# A nanobody at the surface of Stress response regulator protein 1

An arginine projects from a helix of Stress response regulator protein 1 of Aspergillus, offering a binder both a positive charge and a long side chain to lean against. Polar and hydrophobic residues share this helix, and a loop lies nearby. All structures and binding effects described here are computed, not measured.

Target sequence: MHILIVAHSEIDRHLLRKMCERLGCTVSTVDHGPRALDFLSNPCQRPDLILIDVVDPIMSGPQVTHILRTQPPFTTDAKLQNTPIIGLLEWPGTRGLSEDQRFGFSDFISKPARISHLRSQLRFWARKEIIPPAGLHGQPDILMRLRRGHRGPRSRI

Starting nanobody: QVQLVESGGGLVQAGGSLRLSCVVSGSISSLYLMGWYRQAPGKQRELVAAIFSDGFTYYVDSVKGRFTISKDNAKKTVYLQMNSLKPEDTADYFCNLVDLERDLPGVWGQGTQVTVSS

A model of the two together, with the target as the first chain:
Amino acid sequence: MHILIVAHSEIDRHLLRKMCERLGCTVSTVDHGPRALDFLSNPCQRPDLILIDVVDPIMSGPQVTHILRTQPPFTTDAKLQNTPIIGLLEWPGTRGLSEDQRFGFSDFISKPARISHLRSQLRFWARKEIIPPAGLHGQPDILMRLRRGHRGPRSRI
Amino acid sequence: QVQLVESGGGLVQAGGSLRLSCVVSGSISSLYLMGWYRQAPGKQRELVAAIFSDGFTYYVDSVKGRFTISKDNAKKTVYLQMNSLKPEDTADYFCNLVDLERDLPGVWGQGTQVTVSS
Repeated sequence: MHILIVAHSEIDRHLLRKMCERLGCTVSTVDHGPRALDFLSNPCQRPDLILIDVVDPIMSGPQVTHILRTQPPFTTDAKLQNTPIIGLLEWPGTRGLSEDQRFGFSDFISKPARISHLRSQLRFWARKEIIPPAGLHGQPDILMRLRRGHRGPRSRI
Repeated sequence: QVQLVESGGGLVQAGGSLRLSCVVSGSISSLYLMGWYRQAPGKQRELVAAIFSDGFTYYVDSVKGRFTISKDNAKKTVYLQMNSLKPEDTADYFCNLVDLERDLPGVWGQGTQVTVSS
């Protein structure tokens, strides 16, 4: 299973790489959104899952994800459109993302990322053999549901 | 179970050097992150340097080229070699360990004071 990590922090990139490799994955890393888009513009570069920082000084995870889900040439690549995108959320004080900001994401993990949370995401998405493109519903979620009446995250790292 | 003991702090003149040691007792996995943090009075604790179990190192910009983090696996010890010390390096220095294979909070030492006089 090939993971693309998009993270601004050098220590976060190395941390996530080592944990994913420990879980049996191969890993590519880039340090910001534009490089992620460059990496994915090559059709030979097709990770099985993308981990991406939600907050980034150059281009936010929601901005990158929106481009990947809505803009050519990415929209014509069925494998890329079905690739899970997992957002990495900041702690503490992180508020729930708006519906627009959650668009195109498959799930979220709060920082600091724990190996148990990564293992659960990787096991879930690795066990999905083929997820048919769903119209407006998108991919199955492990579920990052907000509590009714609240949009903030429930769990903390 | 796991305990960290720092040593090597003290008073030194600007431009001088110190070597901090952090001795790990207890059992840790083969996948871990150790780091040196510092805290000046009235300020938040900040990362200075980190070393992964595989030998990868990270430094904050303010110490690059002056500080070197290293480890001795046989002695279960992580070092911070601090050269060209400046008064702004004055702080209480703490060692931290995170076992990346376990869902446990990180472990802190009690700290060692570094004072750099001008």

Numbering is sequential along each chain and follows no antibody scheme. Each candidate is compared with the parent sequence, the best design so far, and its mutations are carried forward only where stated.

## 1. Aspartate 54 to tyrosine

Binder Asp54, in CDR2, hydrogen-bonds to target His14 and lies against target Lys18, forming a salt bridge. With tyrosine here, predicted affinity falls sharply. No reliable binding geometry emerges. A bulky, neutral ring probably cannot replace a compact carboxylate between these polar partners.

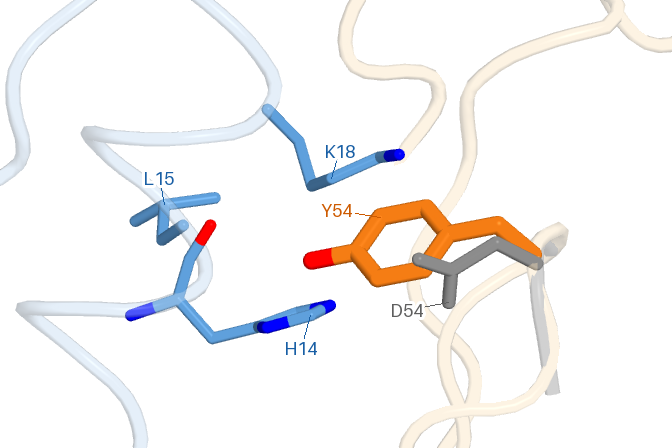
Aspartate 54 to tyrosine, overlaid on the parent pose, with the old side chain gray, the new one orange and target His14, Leu15 and Lys18 blue. Dashes in these pictures mark polar contacts in a single prediction; a bond that most other predictions lack is treated as absent in the text.

## 2. Leucine 31 to tryptophan and phenylalanine 56 to isoleucine

Binder Leu31, in CDR1, rests against target Arg22, while Phe56, in CDR2, covers target Glu10 and His14. On this prediction, the pair would make binding much weaker. The complex cannot be modelled with confidence. Excess bulk at 31 or loss of the flat ring at 56 could be responsible.

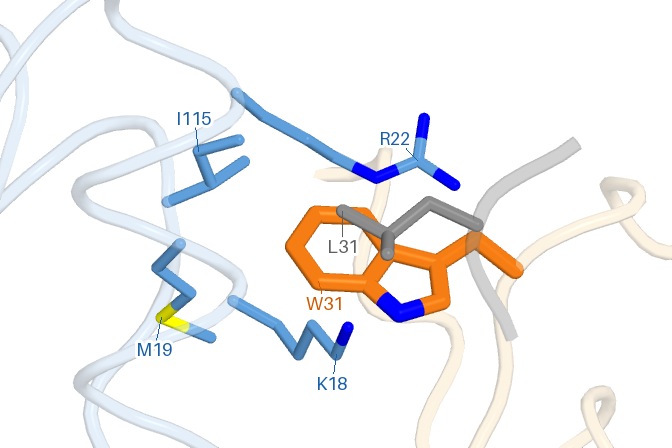
Leucine 31 to tryptophan, beside target Lys18, Met19, Arg22 and Ile115.

## 3. Phenylalanine 56 to methionine and arginine 102 to lysine

Binder Phe56 contacts target Glu10 and His14, whereas Arg102, in CDR3, only grazes target Ile115. As far as predicted binding goes, these mutations are detrimental. Met56 keeps the same partners, and Lys102 brushes target Arg114. Such similar contacts explain little, although a flexible chain may cover the helix less effectively than a rigid ring.

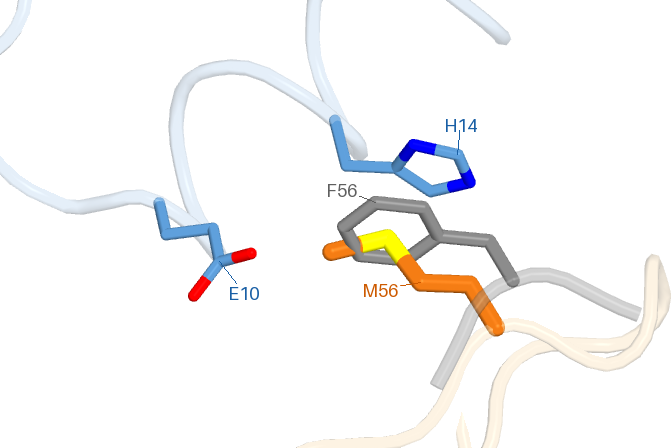
Phenylalanine 56 to methionine, beside target Glu10 and His14.

## 4. Leucine 31 to proline and aspartate 54 to glycine

Binder Leu31 touches target Arg22, and binder Asp54 engages target His14 and Lys18. If these mutations go ahead, the parent sequence is expected to remain by far the better binder. The candidate's placement is uncertain. Glycine removes the carboxylate and proline restricts the backbone, so lost interactions and altered loop shape are both plausible causes.

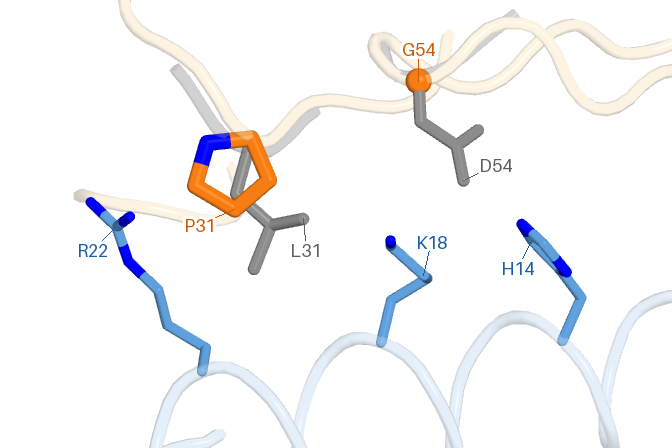
Leucine 31 to proline and aspartate 54 to glycine, overlaid on the parent pose with target His14, Lys18 and Arg22.

## 5. Leucine 33 to glycine and alanine 50 to serine

Binder Leu33 has no persistent target contact, and binder Ala50 scarcely reaches target Ile11. Were the binder to take on both mutations, the predicted result would be a loss of binding. Gly33 and Ser50 engage the target as little as their predecessors, so contacts do not explain the loss. Removing leucine may deprive the binding loops of internal support.

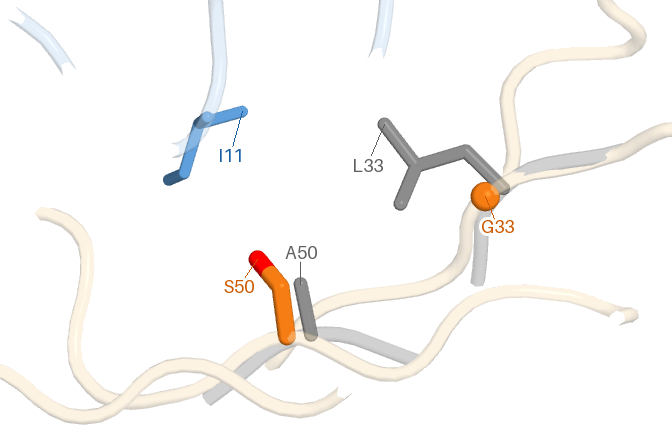
Leucine 33 to glycine and alanine 50 to serine, near target Ile11.

## 6. Phenylalanine 52 to leucine and glutamate 101 to tyrosine

Binder Phe52 spans target Ile11, His14 and Leu15, while binder Glu101 forms a salt bridge with target Arg22. The double mutant is predicted to bind less avidly than the parent sequence.

Leu52 retains only Leu15, and Tyr101 hydrogen-bonds to Arg22 and leans on target Ile115. Binder Phe56 and Val98 gain packing, but hydrogen bonds from binder Ser30 and Asp103 disappear. The new contacts apparently cannot repay the reduced coverage at 52 and the missing polar interactions.

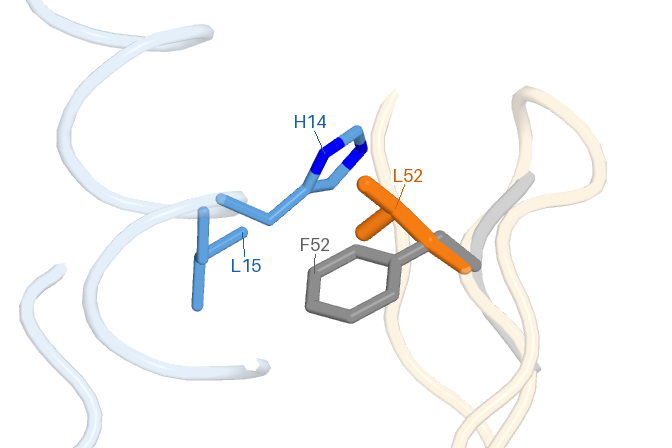
Phenylalanine 52 to leucine beside target His14 and Leu15, with the parent overlaid on the new pose.

## 7. Phenylalanine 52 to leucine and aspartate 54 to serine

Binder Phe52 and Asp54 meet at target His14 and together cover the helix from Ile11 to Lys18. With both replaced, computed affinity drops steeply. No dependable pose is found. Shrinking the hydrophobic side chain while removing the neighboring charge probably leaves CDR2 too little grip.

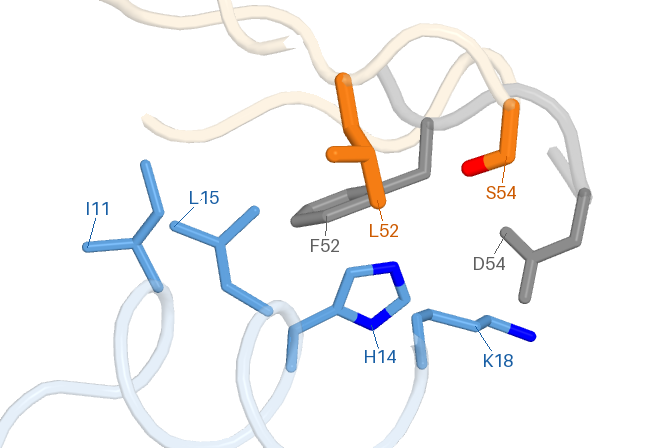
Phenylalanine 52 to leucine and aspartate 54 to serine, with target Ile11, His14, Leu15 and Lys18.

## 8. Phenylalanine 56 to lysine and glutamate 101 to tyrosine

Binder Phe56 lies over target Glu10 and His14, and binder Glu101 pairs with target Arg22. On this prediction, the mutations would make binding far weaker. The binding geometry is unresolved. Both changes make the binder more positive, which may suit this largely basic site poorly, and the aromatic surface at 56 is also gone.

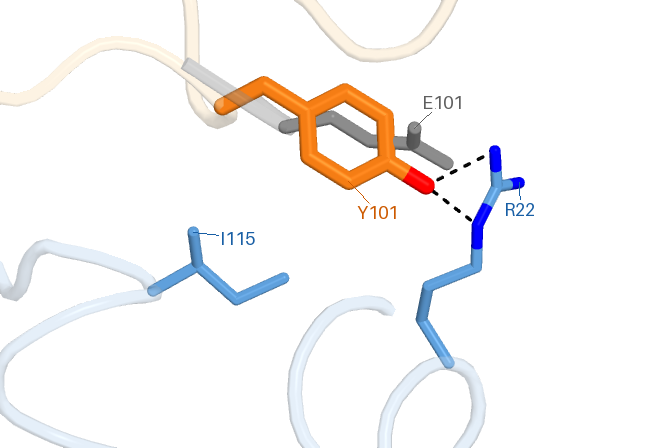
Glutamate 101 to tyrosine, beside target Arg22 and Ile115.

## 9. Tyrosine 58 to aspartate

Binder Tyr58, in CDR2, sits against target Ile11. For predicted binding, aspartate is beneficial, and this candidate becomes the parent sequence.

The contacts do not readily explain why: Asp58 approaches the like charge of target Glu10, and binder Asp54 loses its salt bridge to target Lys18. Repacking may compensate, since binder Phe56 now reaches Ile11, binder Phe52 exchanges Ile11 for Lys18, and Asp54 settles against target His14.

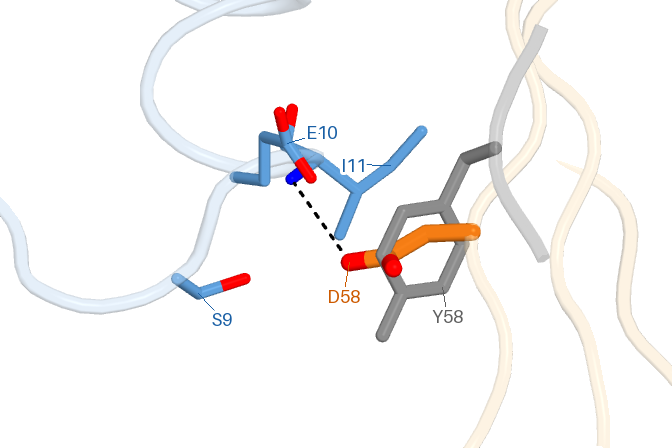
Tyrosine 58 to aspartate, beside target Ser9, Glu10 and Ile11.

## 10. Serine 30 to aspartate and valine 98 to arginine

Binder Ser30 hydrogen-bonds to target Arg22, and binder Val98 now rests on target Pro112 and Arg114. Were the binder to adopt both mutations, the expected result would be improved binding. Both enter the parent sequence.

Asp30 forms a salt bridge with Arg22, and Arg98 hydrogen-bonds to the backbone of target Ala113. Binder Asp54 also recovers its bridge to target Lys18. Better charge pairing and arginine's long reach may each help, though their shares cannot be separated.

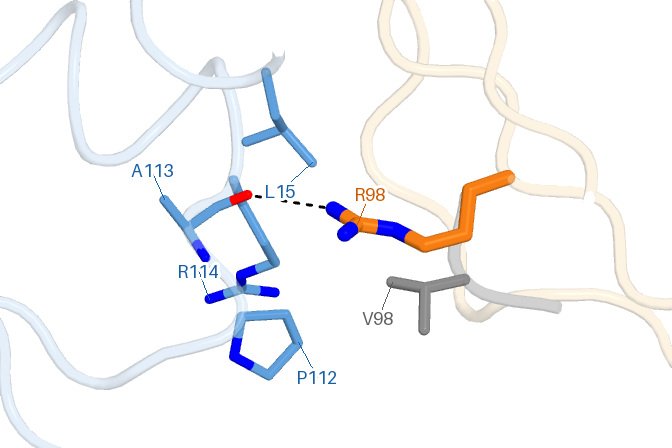
Valine 98 to arginine, with target Leu15, Pro112, Ala113 and Arg114.

## 11. Glutamate 101 to arginine

Binder Glu101 lies along target Arg22 in a salt bridge. Should arginine replace it, the parent sequence is predicted to be much the better binder. The model finds no convincing arrangement. Charge reversal probably turns attraction to Arg22 into repulsion.

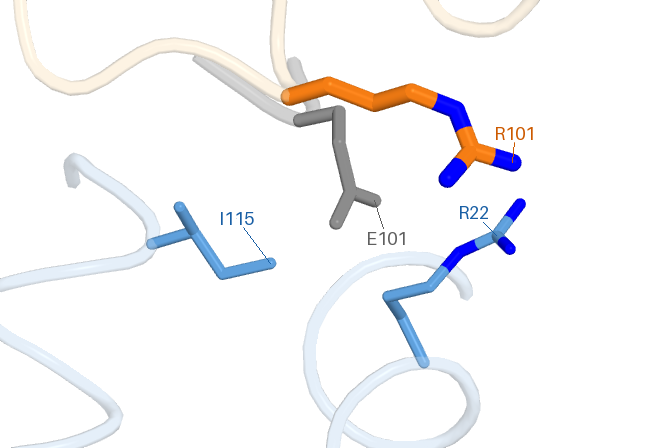
Glutamate 101 to arginine, beside target Arg22 and Ile115.

## 12. Alanine 50 to tryptophan and leucine 100 to isoleucine

Binder Ala50 just reaches target Ile11, and binder Leu100 covers target Leu15 and Met19. The double mutant is expected to bind about as well as the parent sequence, which is retained.

Ile100 keeps the same hydrophobic partners. Trp50 spreads over target Glu10, Ile11 and His14, but binder Phe52 and Asp58 lose touch with Ile11. The large ring may simply take over surface that is already in use.

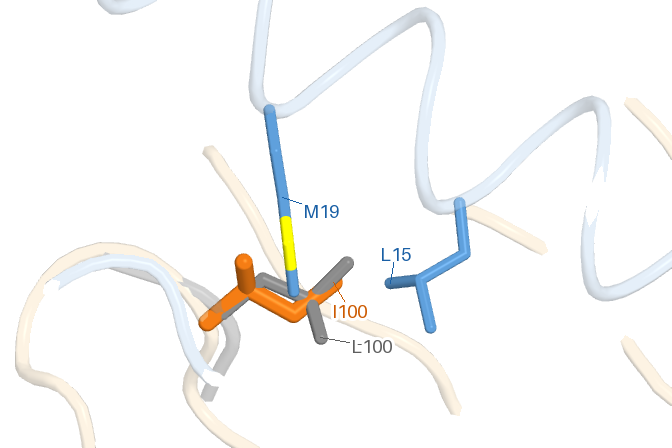
Leucine 100 to isoleucine, beside target Leu15 and Met19.

## 13. Aspartate 58 to threonine and glutamate 101 to aspartate

Binder Asp58 touches target Ile11 close to the negative charge of target Glu10, while binder Glu101 pairs with target Arg22. With these mutations, predicted affinity rises, and both join the parent sequence.

Thr58 keeps the Ile11 contact and hydrogen-bonds to Glu10. Asp101 preserves the salt bridge with a shorter chain, and binder Asp103 gains a hydrogen bond to the backbone of target Ser116. Relief of repulsion is a plausible reason, but a closer fit of CDR3 could also contribute.

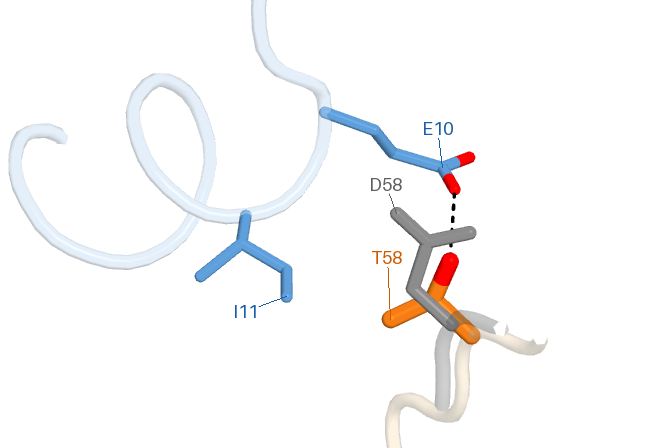
Aspartate 58 to threonine, beside target Glu10 and Ile11.

## 14. Leucine 33 to isoleucine and leucine 100 to glutamine

Binder Leu33 now contacts target Ile11, and binder Leu100 covers target Leu15 and Met19. On this prediction, the pair would weaken binding greatly.

Both new side chains touch only Leu15, and binder Arg98 loses its hydrogen bond to target Ala113. A polar amide probably suits this hydrophobic patch less well than leucine or isoleucine, although altered branching at 33 may also disturb the fit.

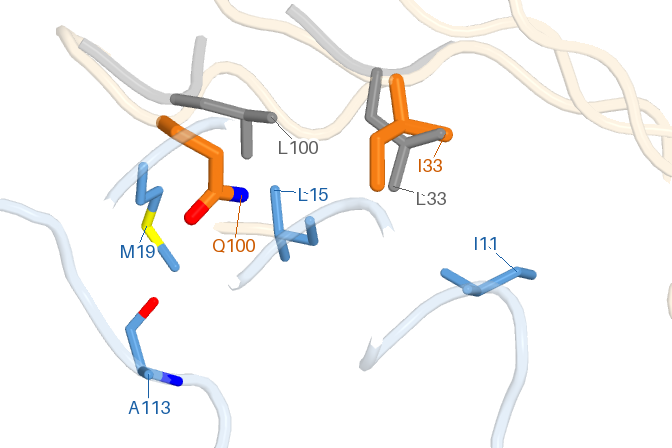
Leucine 33 to isoleucine and leucine 100 to glutamine, with target Ile11, Leu15, Met19 and Ala113.

## 15. Aspartate 54 to glutamine and arginine 98 to valine

Binder Asp54 holds target His14 and Lys18, and binder Arg98 bonds to the backbone of target Ala113. As far as modelled binding goes, this pair is severely detrimental. No trustworthy pose results. Earlier parents adopt a defined pose with Val98, which casts suspicion on the lost carboxylate without isolating its effect.

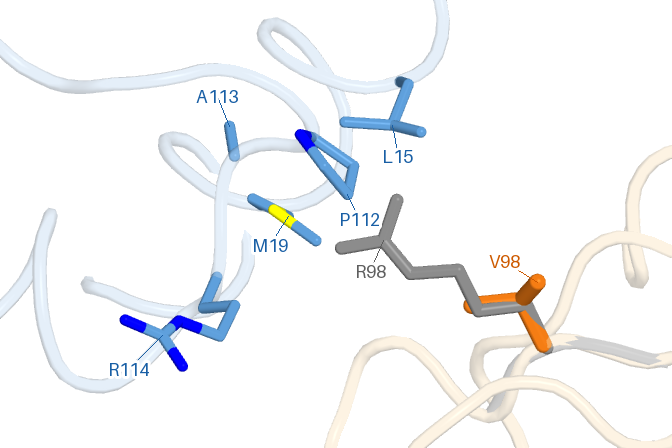
Arginine 98 to valine, overlaid on the parent pose with target Leu15, Met19, Pro112, Ala113 and Arg114.

## 16. Leucine 31 to aspartate

Binder Leu31 lies against target Lys18 and Arg22. If this mutation goes ahead, the parent sequence is predicted to be the far stronger binder.

Asp31 forms salt bridges with both residues, yet binder Asp30 loses its own bridge to Arg22, and binder Leu100 leaves target Met19. Lysine and arginine have hydrocarbon stems as well as charged tips. Leucine probably suits those stems, whereas another carboxylate must shed water and compete with neighboring acids.

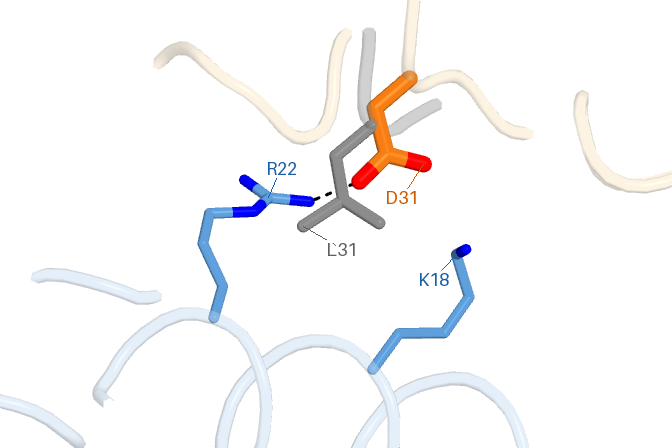
Leucine 31 to aspartate, beside target Lys18 and Arg22.

## 17. Aspartate 103 to valine

Binder Asp103 nestles against target Ser116, hydrogen-bonding to its side chain and backbone. Were the binder to take on valine, the computed result would be a large loss of binding. Val103 merely skims target Arg114, and binder Leu100 and Asp101 lose packing against target Met19 and Arg22, respectively. The hydrogen bonds, which a valine side chain cannot make, probably steady much of CDR3.

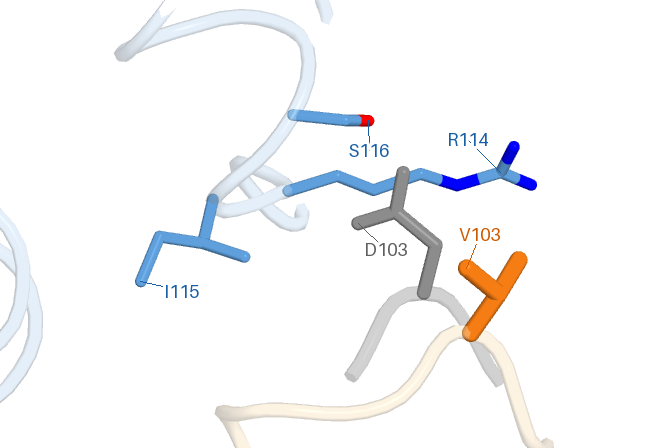
Aspartate 103 to valine, with target Arg114, Ile115 and Ser116.

## The resulting design and the target's preferences

Candidate 13 is the best overall, with this sequence: QVQLVESGGGLVQAGGSLRLSCVVSGSISDLYLMGWYRQAPGKQRELVAAIFSDGFTTYVDSVKGRFTISKDNAKKTVYLQMNSLKPEDTADYFCNLRDLDRDLPGVWGQGTQVTVSS

It carries serine 30 to aspartate, tyrosine 58 to threonine, valine 98 to arginine and glutamate 101 to aspartate. Its interface is confidently modelled, and it is predicted to bind far better than the starting nanobody.

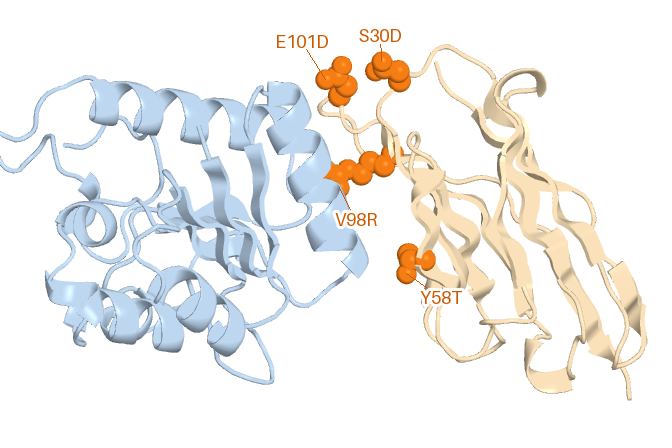
The final complex, with the target pale blue, the binder pale orange and side chains that differ from the start as orange spheres.

The predictions favor a hydrophobic center bordered by well-placed polar groups. Aromatic rings at binder positions 52 and 56, with leucine at 33, cover target Glu10, Ile11, His14 and Leu15. An aliphatic side chain at binder position 100 meets target Leu15 and Met19, and binder Leu31 lies against target Lys18 and Arg22.

Around this center, the favored binder has aspartates at 30 and 101 for target Arg22, at 54 for target His14 and Lys18, and at 103 for target Ser116. Binder Thr58 offers target Glu10 a neutral hydrogen-bond donor, and binder Arg98 reaches the target backbone at Ala113, although each of these arrives alongside another mutation.

The predictions argue against removing the acids at 54 or 103 and against reversing the charge at 101. Paired mutations also suggest keeping the aromatic rings and avoiding a polar side chain at 100. Even on this basic surface, negative charge needs the right position, and at 31 the predictions prefer leucine.